The target was 6-carboxy-5,6,7,8-tetrahydropterin synthase from bacteria: MYKAKVISYFSAAHFLRNYKGKCEKLHGHNWKVEVVLSKKSLNKTGMVMDFNEIKKILNEVLKDLDHKCLNELDYFKKKNPSSEEIACYIWLNLRKSIKYPSWLEEVRVWETENSCAIFSQKKG

The starting binder was this nanobody, numbered sequentially along its chain: QVQLQESGGGLVQAGGSLRLSCAASGRTSSIFLLGWFRQAPGKEREFVATVFWSAGGAVYADFVKGRFTLSRDNAKNMVYLQMNSLKPEDTAVYYCGAIRPNTGGSGEGYADYWGQGTQVTVSS

Predicted starting complex, target first:
């Protein structure tokens, strides 16, 4: 398997509903996002996919999150915008935009330098 | 360090209007969110409205939407809260609060820096 990873960032505010603790109050993060594509074979130029193309698609998805209160997005009206649900949101939207959705292996969302959430469908 | 100074509080009749001001000084480049919180007697401090400091864009609590408007003056390092259609339940001490990025989960309250507060009293 050949793999390609791109990294991008977004900044947003959120709070967690029905949670007792500091995260139930509005706060914000500079989230780091990692996206991994995988293929068994390379294209004609020896790549999984052009890194610039992957990053362009990712940045369009992140544009909907960037500098927003995530709780105001329709997707997060009935779901807490935890890092886990944010990873799932990004994964779902990337699958809509990537020509071959099966190439999308995982999305990682880093809330801090030491903590990330991962969404993936390859591990059943 | 960030210093925050509120002004513009006072006594007003129900249905009336007030405009609150918050002046930020010091290391204002470290601010991610700047805005307003309030605390009524015997209640916890609650989020009212905040702006993403560098990019603009306001986030409002549901209970104030349509009545309160947040604005920012970048040249003066000021944020303003225009409060219209005031109700007796809006009576509280209003605090300016500044939130730094990546501050989830470990501190007390909503913000890293607070002003001293300004009293708003709405009489019927």

Every structure and every effect on binding described here came from computation, not experiment.

Trial 1 made the binder edits F32->W in CDR1 and P101->N + G107->Q + Y110->L in CDR3. The starting design, which served as the reference, had no reliable docked position, so the old residues had no assignable contacts. The edits were predicted to reduce affinity. The variant had no dependable placement either, leaving the cause unclear.

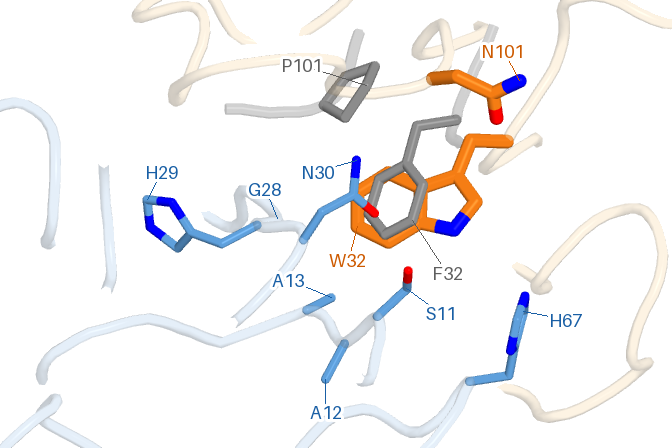
F32->W and P101->N near target S11–A13, G28–N30 and H67, with old side chains gray, new ones orange and target residues blue. The close-ups each come from a single predicted structure, whose polar contacts are dashed; some don't hold up in repeat predictions, and the text doesn't count them.

Trial 2 tried L33->R in CDR1 + G105->S in CDR3, neither with a known partner. Modeling suggested looser binding than the reference. A charge replaced a hydrophobic side chain, but no trustworthy complex showed whether that mattered.

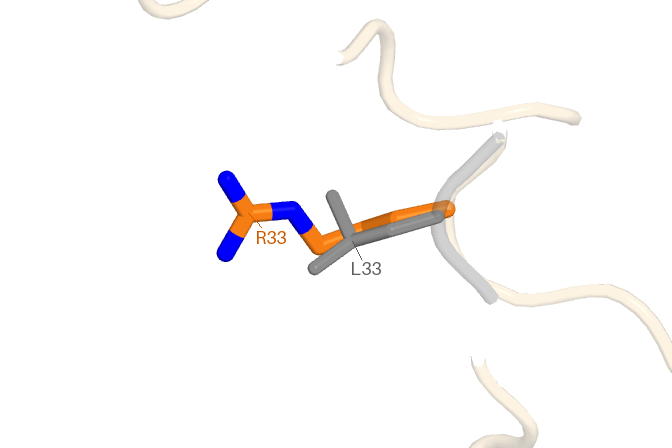
L33->R, with no target residue close enough to draw.

Trial 3 combined F32->M + F52->D + G107->S + Y110->S, removing an aromatic ring of unknown role from each CDR. With these in the sequence, predicted affinity was lower. Docking remained uncertain.

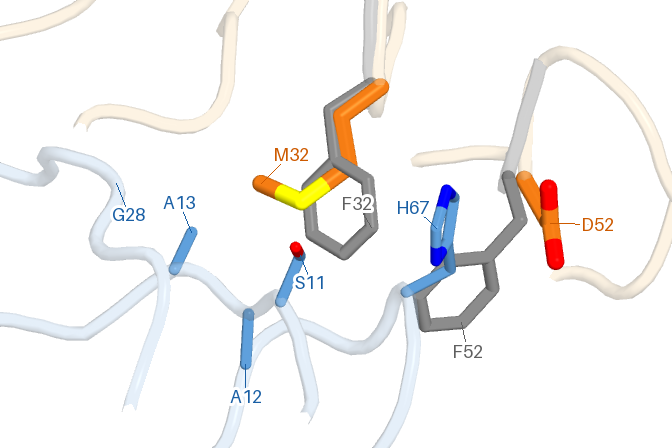
F32->M and F52->D near target S11–A13, G28 and H67.

Trial 4 changed only CDR2, with F52->Q + S54->L, again without established contacts. Binding was expected to weaken on introducing the pair. Neither new side chain could be placed with confidence.

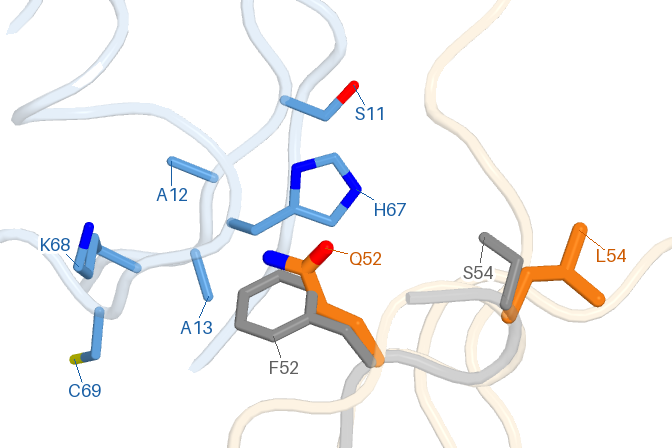
F52->Q and S54->L near target S11–A13 and H67–C69.

Trial 5 made F52->L + A55->V in CDR2 and G105->M + S106->Y in CDR3, all at positions with unknown partners. The predicted outcome was a loss of affinity. The added bulk at three positions brought no settled binding mode.

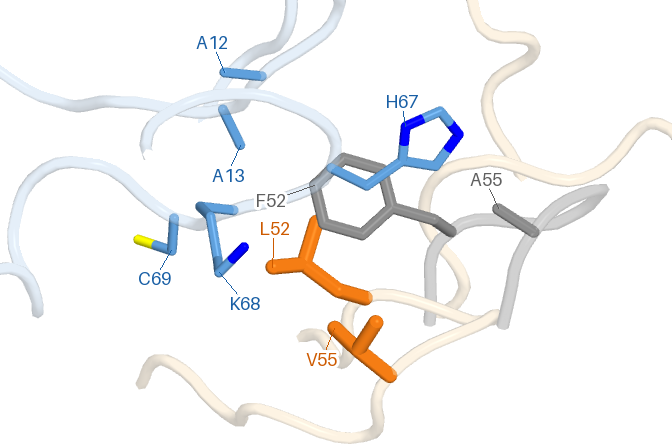
F52->L and A55->V near target A12, A13 and H67–C69.

Trial 6 replaced two phenylalanines with no defined contacts, F32->L + F52->N. The pair was computed to be affinity-reducing. Without a credible complex, neither edit could be singled out.

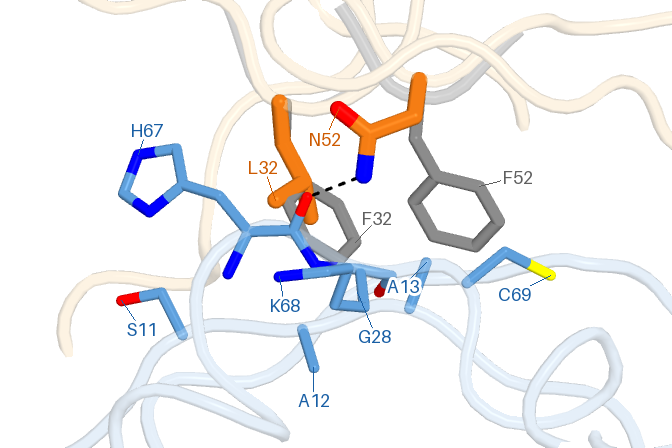
F32->L and F52->N near target S11–A13, G28 and H67–C69.

Trial 7 tested A55->D in CDR2 with S106->G + G109->F + Y110->W in CDR3, where the old contacts were likewise unknown. The model pointed to looser binding. The docking stayed unresolved, so the starting design was still the reference.

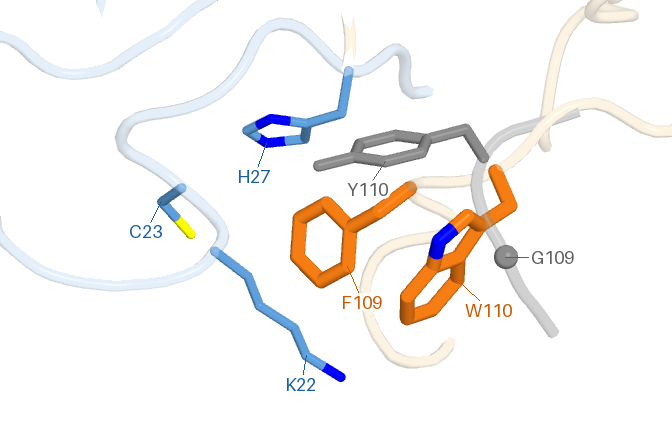
G109->F and Y110->W near target K22, C23 and H27.

Trial 8 made V59->I in CDR2 + G109->D in CDR3, two more residues without assigned partners. Once both were present, predicted affinity was much higher, and the variant became the reference. The binder now had a well-defined position, with I59 packed against target L26 and C69, while D109 made no consistent contact. Isoleucine's extra carbon plausibly helped it reach this hydrophobic patch, although aspartate could also have helped by restricting a flexible loop.

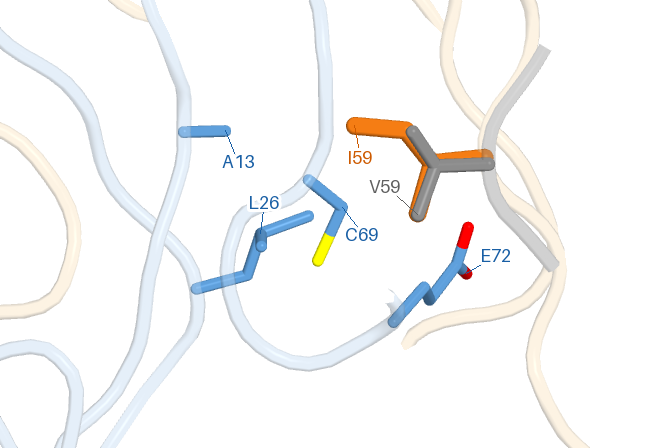
V59->I near target A13, L26, C69 and E72.

Trial 9 combined F32->L + A55->V + G56->Y + G107->E. In the reference, F32 lay against target S11, A12, G28 and H29, and A55 against target H67. G56 grazed that same histidine, and G107 brushed target G21, K22 and K25. These edits were expected to weaken binding. L32 kept only target G28 and V55 stayed on H67, while Y56 had no stable partner and E107 just skimmed K25. Binder P101 gained packing on target H29 and N30. Replacing two glycines may have strained the loops without adding useful contact, but the four effects could not be separated.

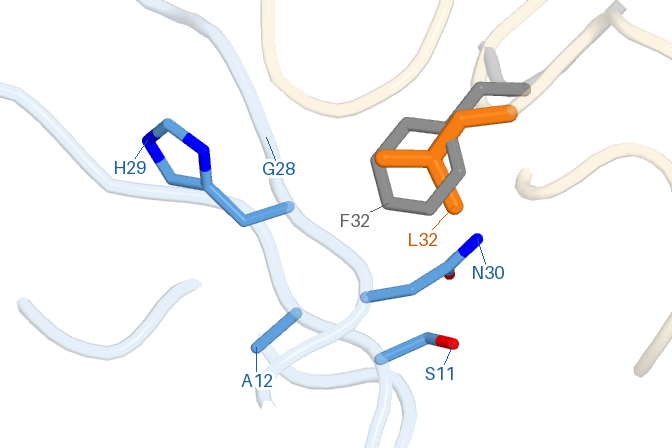
F32->L near target S11, A12 and G28–N30.

Trial 10 made G57->N in CDR2 + E108->K in CDR3. G57 had no persistent contact, and E108 only grazed target K25. The prediction was a gain of affinity, and both edits entered the reference. N57 packed on target H67 and hydrogen-bonded to its backbone, which glycine has no side chain to do. K108 still only grazed target K25, and binder I59 lost its packing on target L26. The asparagine offered the most visible explanation, though its effect was not isolated.

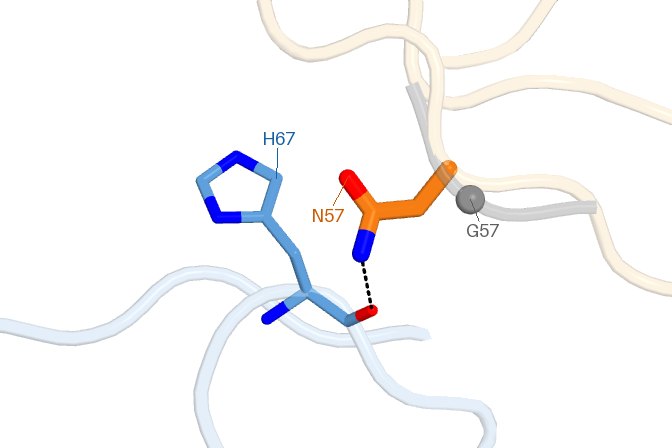
G57->N beside target H67.

Trial 11 tried F52->Y + T103->I. F52 was nestled against target A12, A13, H67 and K68, whereas T103 lightly touched target H27. The pair was predicted to be strongly affinity-reducing. The binder could no longer be reliably positioned. Tyrosine's hydroxyl may have fitted poorly beside the two alanines, though the added bulk at 103 could also have contributed.

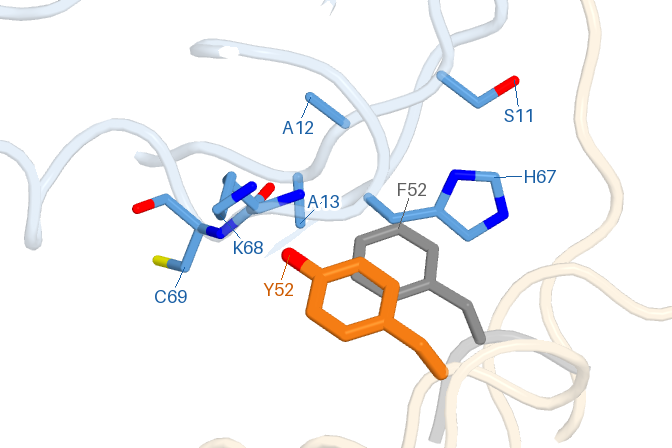
F52->Y near target S11–A13 and H67–C69.

Trial 12 made L33->M + Y110->F. L33 had slight contact with target A13, and Y110 rested against target K25. Modeling suggested far looser binding than the reference, with no dependable docking. Both edits were chemically conservative, and the old contacts did not explain so large an effect.

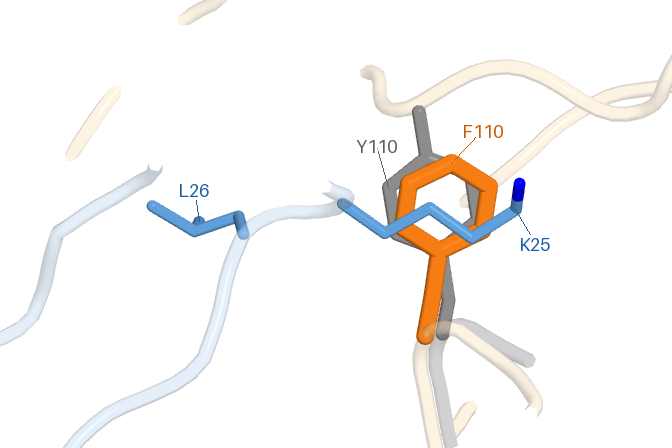
Y110->F near target K25 and L26.

Trial 13 combined L33->G + S54->R + G104->N + S106->R. The first three residues brushed target A13, H67 and H27, respectively, and S106 had no regular partner. With these edits, predicted affinity was much lower, and the binding mode became uncertain. A lightly touching residue can still sit in a confined space, so arginine at 54 may have been too large, or the exchanges involving glycine may have reshaped the loops.

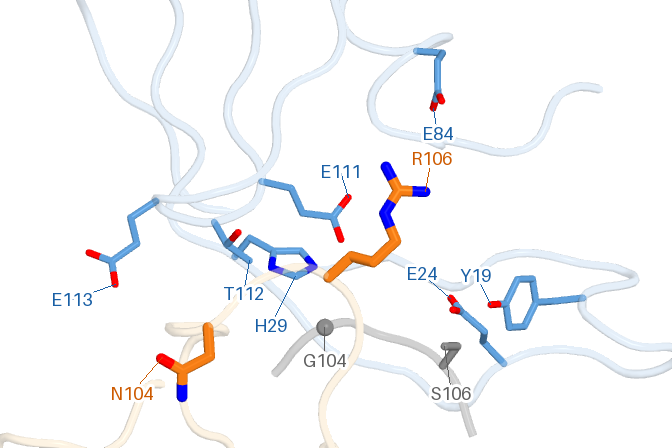
G104->N and S106->R near target Y19, E24, H29, E84 and E111–E113.

Trial 14 made I59->V + N102->I. I59 packed on target C69. N102 shared a backbone-to-backbone hydrogen bond with target G28 and also hydrogen-bonded to target H29, both in a strand. Binding was expected to weaken sharply, and no convincing complex remained. Valine shortened a hydrophobic contact, while isoleucine put a branched, nonpolar side chain in a polar site. Either could have accounted for the loss.

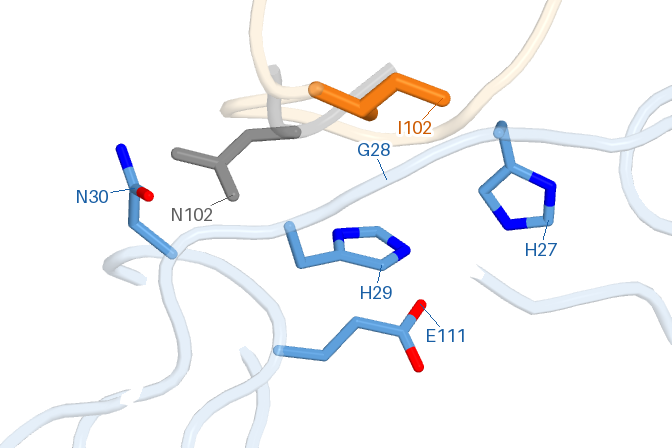
N102->I near target H27–N30 and E111.

Trial 15 tested F52->L + N102->R + G105->L + Y110->R. F52 contacted target A12, A13, H67 and K68, and N102 bonded to target G28 and H29. G105 skimmed target K25 and H27, while Y110 lay on K25. The predicted outcome was a large loss of affinity, with no secure placement. Changing three substantial contacts together probably removed too much support, and arginine may have been too long for position 102.

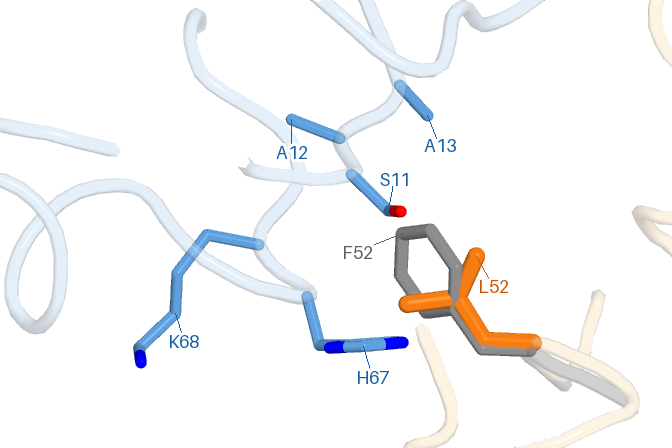
F52->L near target S11–A13, H67 and K68.

Trial 16 made N57->S + G105->S + S106->G + D109->F. N57 packed on target H67 and bonded to its backbone. G105 grazed target K25 and H27, D109 grazed K25, and S106 had no lasting contact. The set was computed to reduce affinity greatly. S57 preserved the hydrogen bond but lost the packing, and none of the three new CDR3 residues engaged the target steadily. These modest changes hardly explained the size of the drop, so an altered CDR3 shape may have contributed.

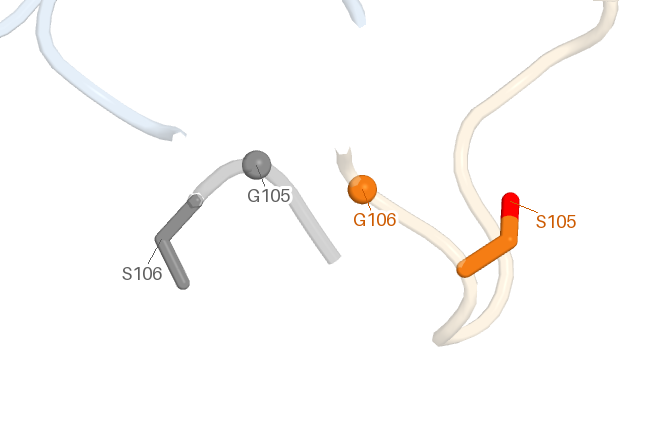
G105->S and S106->G, with no target residue within drawing range.

Trial 17 combined F32->L + A55->V + I99->H + N102->S. F32 covered target S11, A12, G28 and H29, and A55 met target H67. I99 just touched target L26, and N102 bonded to target G28 and H29. The modeled complex suggested tighter binding, and all four edits joined the reference.

H99 packed on target H27 and hydrogen-bonded to the G28 backbone. S102 kept the backbone pairing with target G28, added another bond to that backbone, and used its own backbone to bond to H29. L32 lay on target G28 and H29, and V55 on H67. Binder I59 regained target L26, and binder P101 packed on target N30. Because L32 and V55 had also appeared in the unfavorable trial 9, the new polar contacts along the strand were the likelier source of the gain.

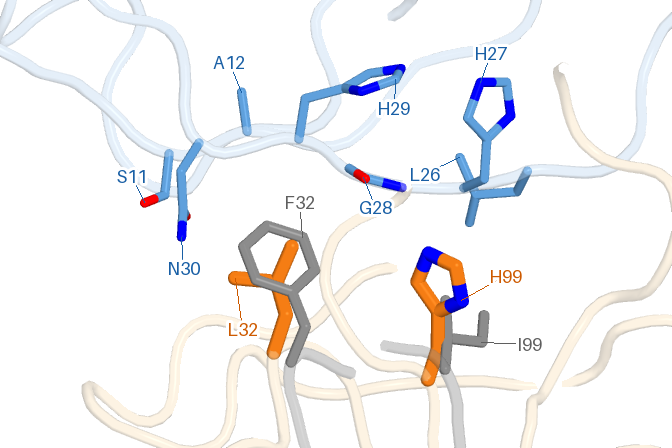
F32->L and I99->H near target S11, A12 and L26–N30.

Trial 18 made L33->F + T103->S. L33 lightly touched target A13, H27 and G28, and T103 brushed target T112. With this pair, predicted affinity was lower. F33 packed on target A13 and H27 and S103 still brushed T112, but binder I59 lost target L26. The larger ring may have gained local contact at the expense of the neighboring fit.

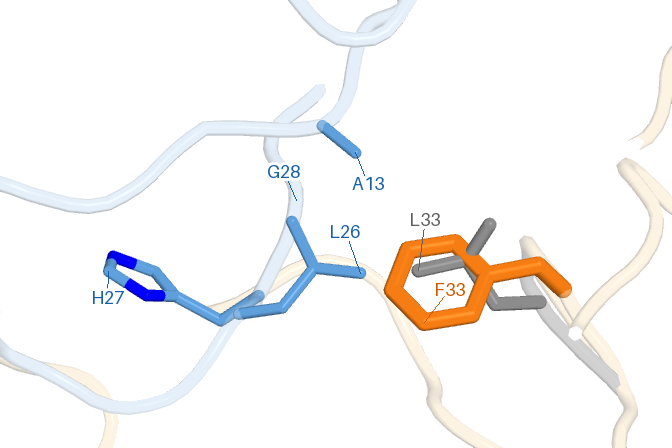
L33->F near target A13 and L26–G28.

The best design overall came from trial 17 and was predicted to bind far better than the start. It carried F32->L + A55->V + G57->N + V59->I + I99->H + N102->S + E108->K + G109->D.

Its sequence was: QVQLQESGGGLVQAGGSLRLSCAASGRTSSILLLGWFRQAPGKEREFVATVFWSVGNAIYADFVKGRFTLSRDNAKNMVYLQMNSLKPEDTAVYYCGAHRPSTGGSGKDYADYWGQGTQVTVSS

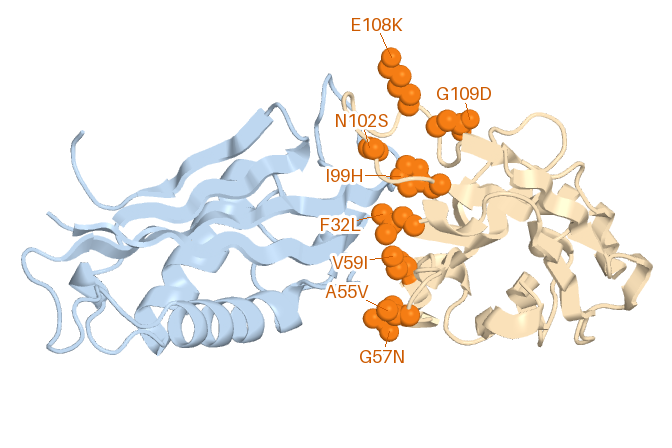
The final complex, with the target pale blue, the binder pale orange and side chains differing from the start as orange spheres.

The predictions favored a binder that gripped both the target's K25–N30 stretch and its H67–C69 loop. Along the first, they favored polar residues able to hydrogen-bond to the G28 backbone: histidine at binder position 99 and a compact serine at 102. Binder L32 and P101 added packing on target G28–N30, while binder Y110 and the backbone of K108 held target K25.

Around the second, the preferred binder had phenylalanine at 52 against target A12, A13, H67 and K68. Binder S54 and N57 hydrogen-bonded to target H67, with V55 packed against it. Hydrophobic I59 bridged target L26 and C69, and framework F47 also lay on L26.

The predictions argued against replacing binder F52, L33 or Y110, shortening I59 or N57, putting isoleucine or arginine at 102, or giving side chains to the CDR3 glycines at 104, 105 and 107. Since every trial changed several residues, these cautions rested on combinations of edits.